How does a protein grip a surface that mixes greasy aromatic rings with loops of polar backbone? Rings call for close nonpolar contact, while backbone groups need hydrogen-bond partners in just the right places. That was the problem posed by this site on a bacterial SRPBCC domain-containing protein, and the binder was a nanobody. All the structures and effects on binding here were a model's predictions, not measurements.

The target sequence: MATLHHQVWIDAPVEKVYAALSSAEGLGQWWAPHTTSETDEGLVLSHSPGPAHGDVQMKVLERTPHRRIEWEIISTHPASSPASAWTGTRIVFELATLPSPGHWLGMDNAGQPMTVLNFRHAGWNEDSEFLGFCNYAWGVTLDMLRQWCESKD

The starting nanobody: QVQLQESGGGLVQPGGSLRLSCAASGLNPRDNDMGWFRQAPGKEREFVAMIYLLIGSTDYADSVKGRFTISRDNGKNTVYLQMDSLKPEDTAVYYCAAIVINPSGYTYSDRNASWGQGTQVTVSS

Co-folded model of the target and the binder:
């Protein structure tokens, strides 16, 4: 069993980073359009990676404001899709604030806090052919989150 | 600053062939999948073909399977669509698209796509 880890340093307030992660509209700004549905088992976020893959459905397990979001992947997918490796996995966003990182990071944000995102995608089969691809693609996608959060709009 | 420039459209008889090209600039070719969409007058833009960089695979709309082939020039950020056995119903404006890769697969979402200006393909006797 394997876990993908990414740490992302974001020059934006933790409230903006949380807003980008905590709703379908927020997710749509940097990752992909999402819809929500309420089910007997809780809130489910859905997005389509394309018609060949089926909809990825993510049950929301936790939304602790400005601190933590956790999803469980509850959908199943064709074996040829990278999404097939996601079934039963967990996606976790943990947020923390660094209170003045500029002097030792070389960044021009003196006196302004920075958000540190600790991302995990846990519960992988370590032999999955998609592990390397998803690790790389998460890096690209999380950089888009950083760019969105650092933009004026 | 992503720019996509299509070429290769034109008028061709039924049964003929065309080769479309799309040159991309202002993007990282490792972070983008590329493909072709088309739009006939009065219809919605529809998927034609996609080439996925990191998966190393291609995908085609059912209506073009066996007749169209998508390929990519690894050295020049260029995608091609070889169109054989053309039919009148293939008449459309063909758009090149660059779509940022997605960890769960790929998406046809306009939000993360860059589009070319389009090139006209007309199949008529």
């Amino acid at each position: 069993m394997a876990t993908l880890h990414h740490q992302v340093w974001i020059d934006a307030p933790v409230e903006k980073v949380y807003a980008a992660l905590s709703s379908a509209e927020g997710l749509g700004q940097w990752w992909a359009p999402h819809t929500t549905s309420e089910t007997d088992e809780g809130l489910v976020l859905s997005h389509s990676p394309g018609p060949a893959h089926g909809d990825v459905q993510m049950k929301v397990l936790e939304r602790t404001p400005h601190r933590r979001i956790e999803w469980e992947i509850i959908s199943t997918h064709p074996a040829s899709s990278p999404a097939s490796a996601w079934t039963g996995t967990r996606i976790v966003f943990e947020l923390a604030t660094l209170p003045s990182p500029g002097h030792w990071l070389g960044m021009d944000n003196a006196g302004q806090p920075m958000t540190v995102l600790n991302f995990r995608h846990a519960g992988w089969n370590e032999d999955s052919e998609f592990l390397g691809f998803c690790n790389y693609a998460w890096g690209v996608t999380l950089d888009m989150l950083r760019q969105w959060c650092e933009s004026k709009d | 600053q992503v720019q996509l420039q299509e070429s290769g459209g034109g008028l061709v008889q039924p049964g003929g062939s065309l080769r479309l090209s799309c040159a991309a600039s202002g993007l990282n070719p490792r972070d983008n999948d590329m493909g072709w969409f088309r739009q006939a007058p009065g219809k919605e833009r529809e998927f034609v073909a996609m080439i996925y960089l990191l998966i190393g695979s291609t995908d085609y709309a059912d209506s073009v399977k066996g007749r169209f082939t998508i390929s990519r020039d690894n050295g020049k950020n260029t995608v091609y669509l070889q169109m054989d056995s053309l039919k009148p119903e293939d008449t459309a404006v063909y758009y090149c698209a660059a779509i940022v890769i997605n960890p769960s697969g790929y998406t046809y979402s306009d939000r993360n796509a860059s589009w070319g200006q389009g090139t006209q393909v007309t199949v008529s006797s």

Numbering runs sequentially along each chain, not by an antibody scheme. Mutated positions are the binder's, and the residues they touch are the target's. At the start, the binder's CDR3 loop made most of the contacts, while CDR1 and CDR2 met the helix bearing the target's F133 and Y136.

## Positions 55, 104 and 107

The first variant combined I to L at position 55 in CDR2 with S to D at position 104 and T to Q at position 107 in CDR3. I55 had rested against the target's P82 and F133, S104 had hydrogen-bonded to H47 beside W86, and T107 had bonded to the S48 backbone.

With these in place, predicted affinity was about unchanged, and the starting sequence remained the working design. Both hydrogen bonds survived. L55 added F130 and D104 added P49 and A83, while the binder's S109 lost P33. Any gains and losses may have cancelled.

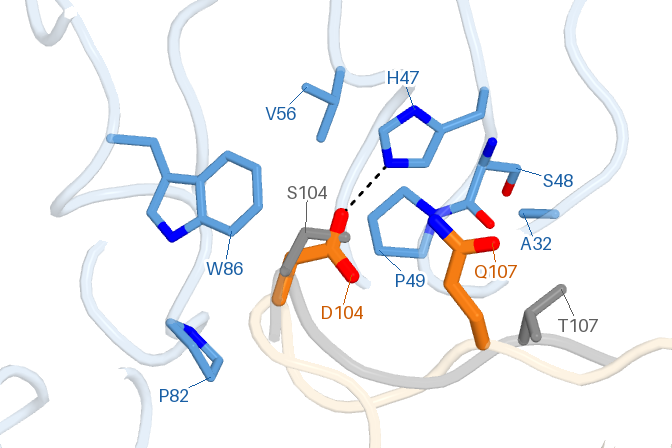
S to D at position 104 and T to Q at position 107 near the target's H47, S48 and W86, with old side chains gray, new ones orange and target residues blue. Here and below, any dashes link polar atoms that lie close in one sampled model; the text follows the consensus of the predictions, so the two can differ.

## Positions 106, 107 and 112

Next came three CDR3 mutations: Y to E at position 106, T to V at position 107 and N to L at position 112. Y106 had made backbone hydrogen bonds with P49 and G50 and leaned on H53. T107 had held the S48 backbone, and N112 had only grazed W30, W31 and M144.

This binder was predicted to underperform the working design. E106 bonded to P49 and H53 but lost G50, V107 lost the S48 bond, and L112 settled against W31. Losing the tyrosine ring may have hurt, but no mutation could be blamed individually.

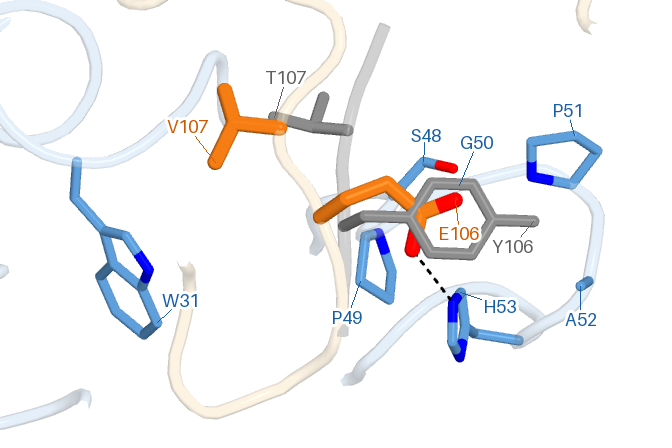
Y to E at position 106 and T to V at position 107, beside the target's S48, P49, G50 and H53.

## Position 55

What about I to L at position 55 alone, where isoleucine touched P82 and F133?

Put simply, the binder was expected to stick much as before, so isoleucine stayed. Leucine kept both partners and added F130, but the two hydrophobic isomers apparently did equivalent jobs.

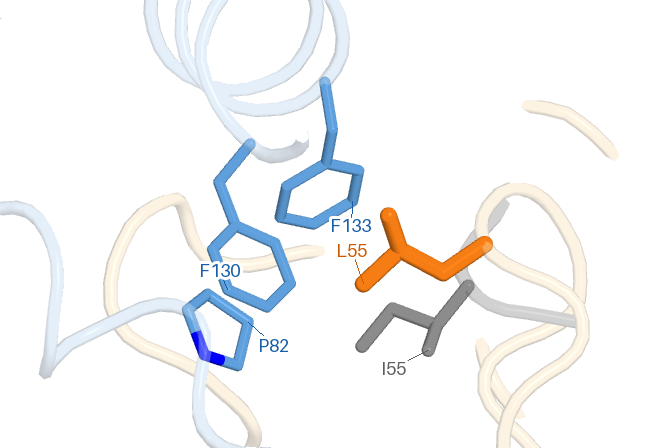
I to L at position 55, with the target's P82, F130 and F133.

## Positions 102, 109 and 112

This CDR3 variant carried N to S at position 102, S to N at position 109 and N to L at position 112. N102 had hydrogen-bonded to W31, S109 had touched P33, and N112 had skimmed W30, W31 and M144.

Once these were in, predicted affinity rose, and this became the working design. S102 preserved the W31 bond, N109 added bonds to the G28 and W31 backbone, and L112 lay against W31. Pairing backbone groups while covering a ring plausibly helped, though the credit belonged to the set.

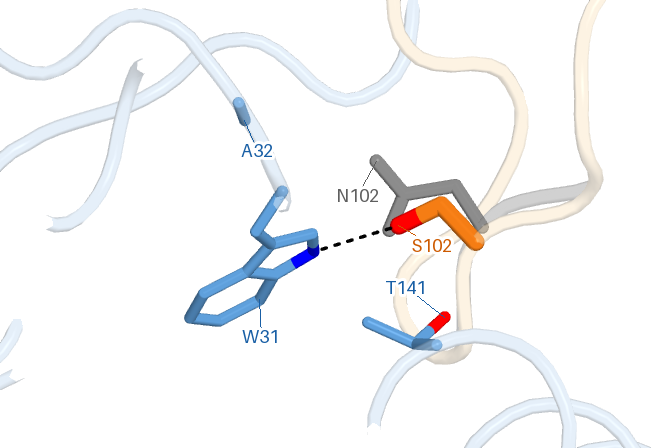
N to S at position 102, with the target's W31, A32 and T141.

## Position 100

Then came V to P at position 100 in CDR3, where valine made only glancing contact with V140 and M144.

The variant outperformed the working design in the prediction and replaced it. Proline sat against M144, and the binder's R30 gained contact with Y136. Because proline restricts the backbone, it may have steadied the loop in a useful shape.

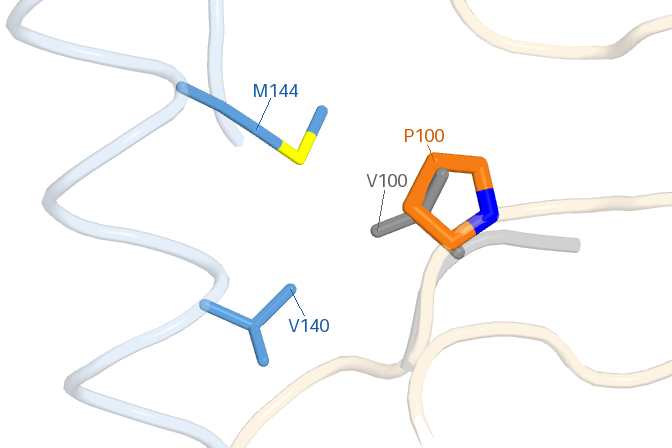
V to P at position 100, with the target's V140 and M144.

## Position 100 again

That proline, resting on M144, was changed in turn: P to F at position 100.

The binder was expected to hold less tightly, and proline stayed. Phenylalanine still touched M144, and the binder's R111 even gained Q29 and W148. Contacts did not explain the drop, but lost backbone restraint might.

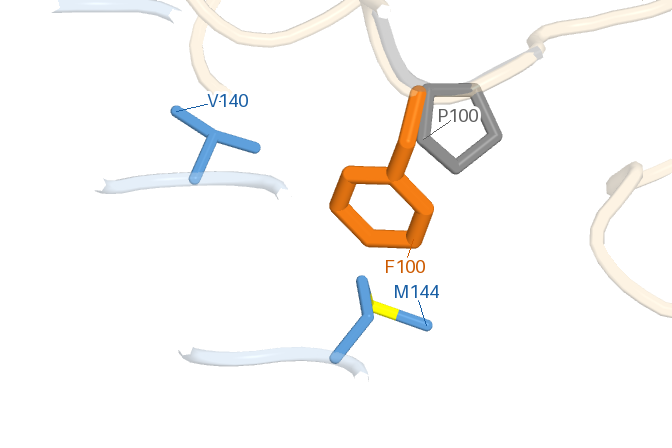
P to F at position 100, with the target's V140 and M144.

## Position 103

The next mutation was P to K at position 103. This CDR3 proline nestled among W31, W86, A137, W138 and T141.

With lysine there, predicted affinity was far lower, and the mutation was dropped. No reliable bound arrangement emerged, so new contacts could not be read. A long, charged side chain presumably fitted poorly among those tryptophans.

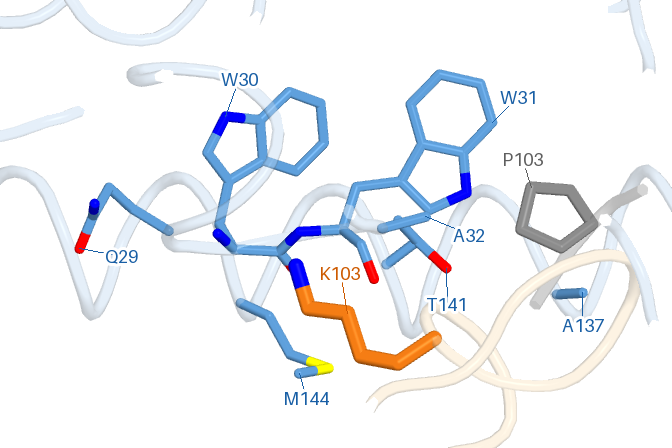
P to K at position 103, laid onto the earlier design's pose, near the target's W31, A137 and T141.

## Position 59

In CDR2, D to V at position 59 replaced an aspartate that just brushed P51 and H53.

This variant was computed to fall short of the working design. Valine found no lasting partner, and the binder's L54 lost Y136 while its I55 lost P82 and F133. The aspartate may have helped position CDR2 indirectly.

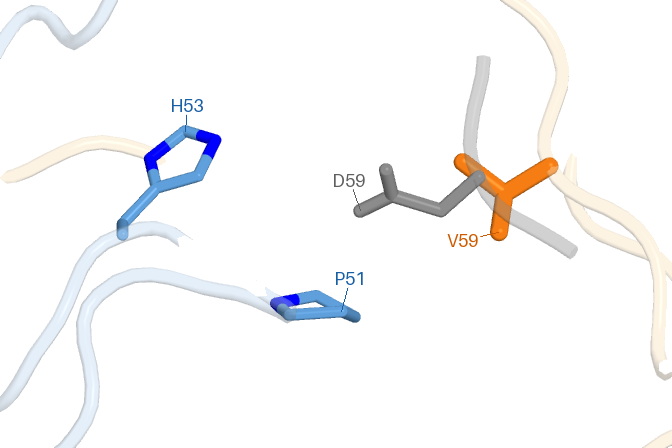
D to V at position 59, with the target's P51 and H53.

## Back to position 55

Now came I to K at position 55, again replacing the isoleucine against P82 and F133.

The binder was predicted to stick more tightly, giving a new working design. Lysine formed a salt bridge with E129 and lay along F130. The binder's L54 traded Y136 for P82, and its S104 drew against H47. A side chain with a polar end may suit this spot, where an acid adjoins aromatic rings.

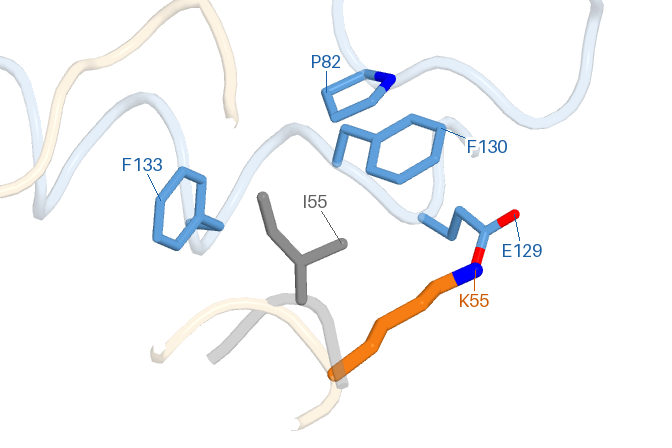
I to K at position 55, with the target's P82, E129, F130 and F133.

## Position 112

L to Q at position 112 replaced a leucine that covered W30 and W31.

Once glutamine was in, predicted affinity fell, so leucine was kept. Q112 bonded to the Q29 backbone and touched W30 and M144, but left W31. The new bond apparently could not repay the lost hydrophobic fit.

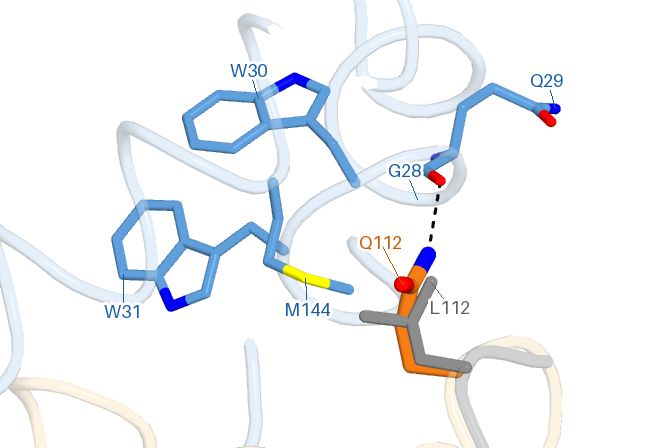
L to Q at position 112, with the target's Q29, W30, W31 and M144.

## Position 112 again

The same leucine on W30 and W31 then gave way to a ring: L to Y at position 112.

In the model, this binder trailed the working design. Tyrosine bonded to the G28 backbone and touched W31, A32 and P33, but left W30, while the binder's N109 lost its G28 bond. Leucine's advantage probably lay in reaching both tryptophans.

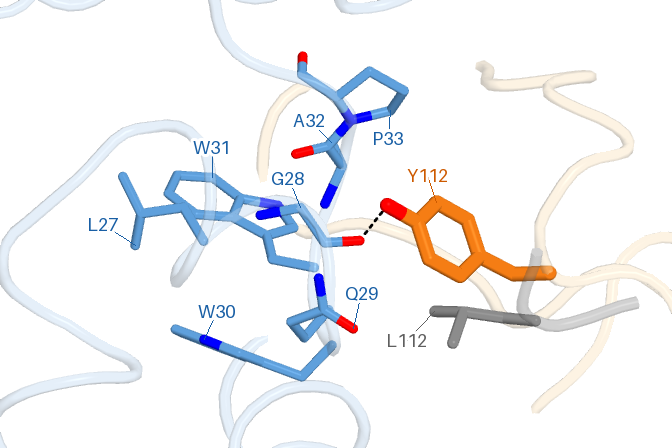
L to Y at position 112, with the target's G28, W30, W31, A32 and P33.

## Position 105

G to N at position 105 added a side chain where CDR3 passed lightly over P49, P82 and F133.

The expected grip was weaker, and glycine stayed. Asparagine bonded to H53 and the P49 backbone, but the binder's Y106 shifted from H53 and P82 toward P49 and G50. The extra bulk may have displaced its neighbor.

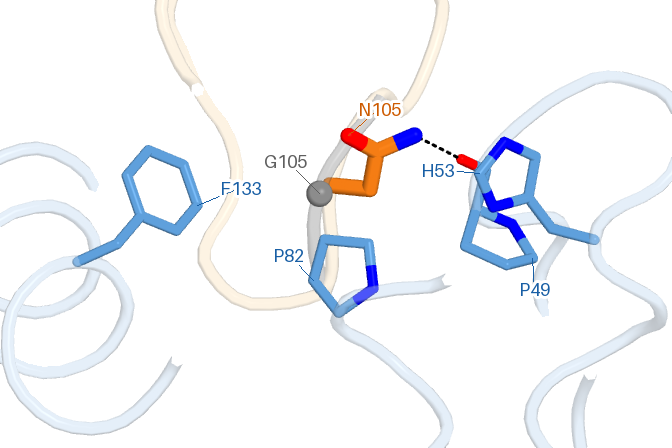
G to N at position 105, with the target's P49, H53, P82 and F133.

## Position 30

In CDR1, R to W at position 30 changed an arginine that by now only grazed Y136.

With tryptophan there, predicted affinity held about level, and arginine was retained. The ring also just skimmed Y136, suggesting a position too peripheral to matter much.

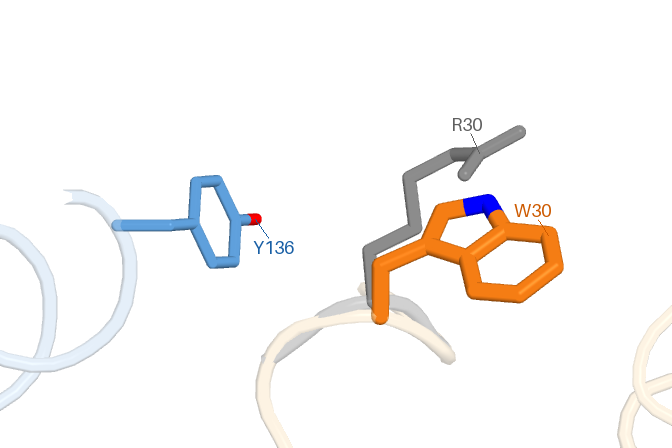
R to W at position 30, with the target's Y136.

## Position 101

Next was I to S at position 101. This CDR3 isoleucine lay across F133, Y136, A137 and V140, with its backbone bonded to T141.

The variant was predicted to perform far below the working design. Serine kept the backbone bond but none of the nonpolar contacts, probably because it was too small and polar to cover that helix face.

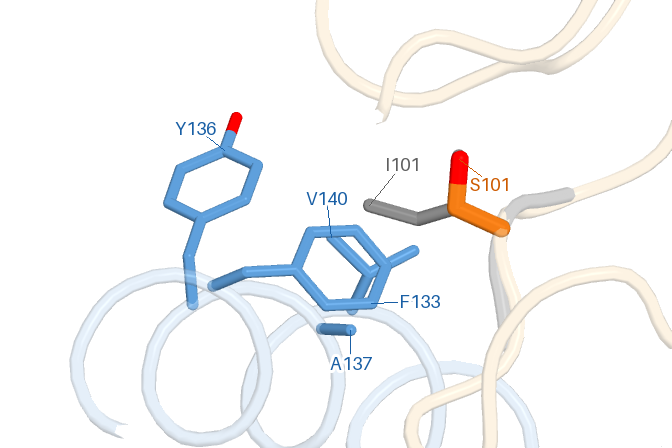
I to S at position 101, with the target's F133, Y136, A137 and V140.

## Position 107

T to V at position 107 was then tried alone. Threonine touched A32 and bonded to the S48 backbone.

The binder was expected to stick about as well, and threonine stayed. The similarly shaped valine kept A32 without the bond, so the hydroxyl seemed dispensable.

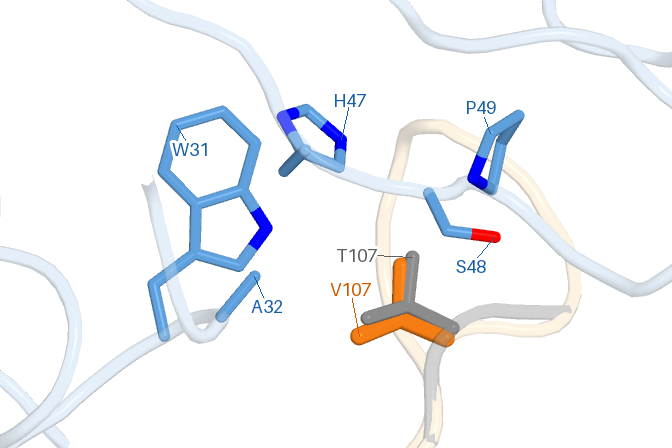
T to V at position 107, with the target's A32, H47, S48 and P49.

## Positions 102, 106 and 111

This variant joined S to R at position 102, Y to R at position 106 and R to K at position 111. S102 had bonded to W31. Y106 had paired with the P49 backbone and touched H53 and P82, while R111 had brushed E25, G28 and Q29.

With all three in, predicted affinity dropped sharply, and they were discarded. R102 bonded to T141 and the W30 and W31 backbone, R106 kept only its P49 bond, and K111 grazed Q29. Crowded charge near the tryptophans or the missing tyrosine ring could have been responsible.

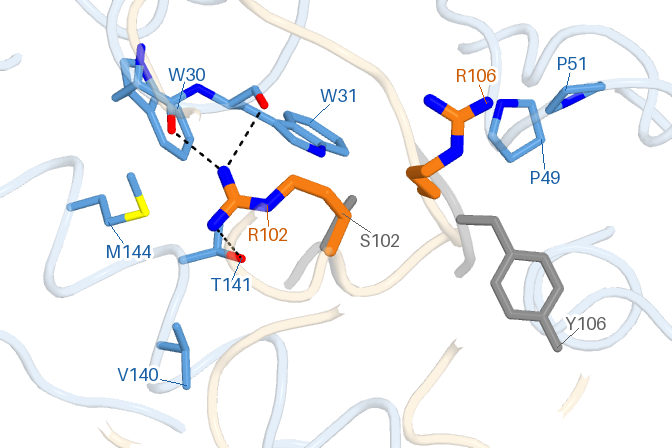
S to R at position 102 and Y to R at position 106, with the target's W30, W31, P49 and T141.

## Position 104

S to Y at position 104 enlarged a serine that bonded to H47 and touched W86.

The modelled binder roughly matched the working design, which was kept. Tyrosine contacted W31, H47, V56 and W86 but lost the H47 bond. The binder's P103 also lost W31 and A137, and its Y106 lost the P49 bond, perhaps offsetting the added surface.

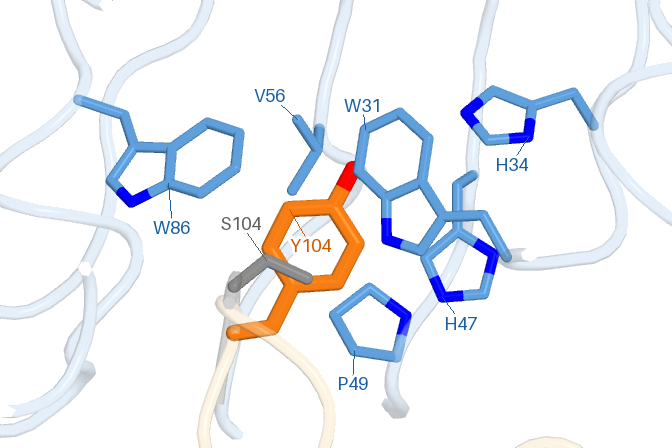
S to Y at position 104, with the target's W31, H47, V56 and W86.

## Revisiting position 55

K to H at position 55 replaced the lysine that paired with E129 and lay along F130.

Predicted binding was about as tight as before, and lysine stayed. Histidine kept F130 without the salt bridge, so that bridge alone probably did not explain lysine's earlier gain.

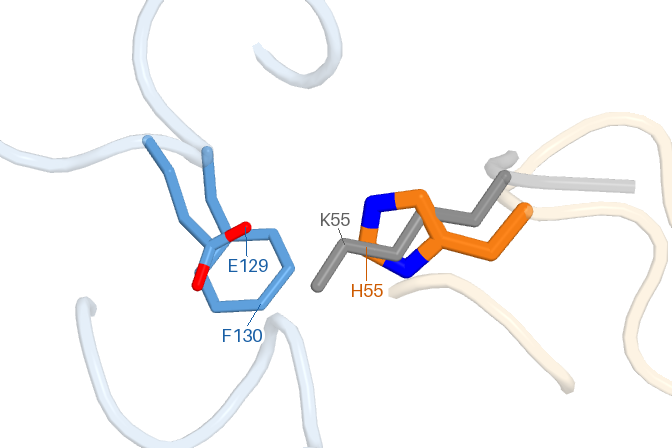
K to H at position 55, with the target's E129 and F130.

## What this target wanted

The best design overall carried five mutations: I to K at position 55, V to P at position 100, N to S at position 102, S to N at position 109 and N to L at position 112. It was predicted to bind far better than the start, with a confidently modelled interface.

Its sequence: QVQLQESGGGLVQPGGSLRLSCAASGLNPRDNDMGWFRQAPGKEREFVAMIYLLKGSTDYADSVKGRFTISRDNGKNTVYLQMDSLKPEDTAVYYCAAIPISPSGYTYNDRLASWGQGTQVTVSS

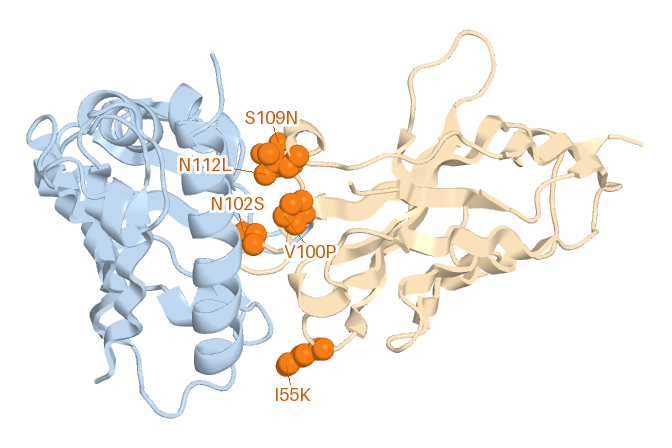
The final complex, with the target pale blue, the binder pale orange and side chains that differ from the start as orange spheres.

The predictions favored a nonpolar CDR3 core: the binder's I101 across the target's helix, P103 among its tryptophans, P100 beside M144 and L112 on both W30 and W31. Around that core, the binder's S102, Y106 and N109 supplied hydrogen bonds, though none was tested alone. In CDR2, they favored lysine or histidine at position 55 and keeping aspartate at 59. Positions 30, 104 and 107 tolerated the changes tried.

They argued against charge at position 103, a small polar residue at 101, replacing the glycine at 105 with asparagine, and bulky rings at 100 or 112. Above all, they favored preserving a snug nonpolar fit over trading it for extra hydrogen bonds.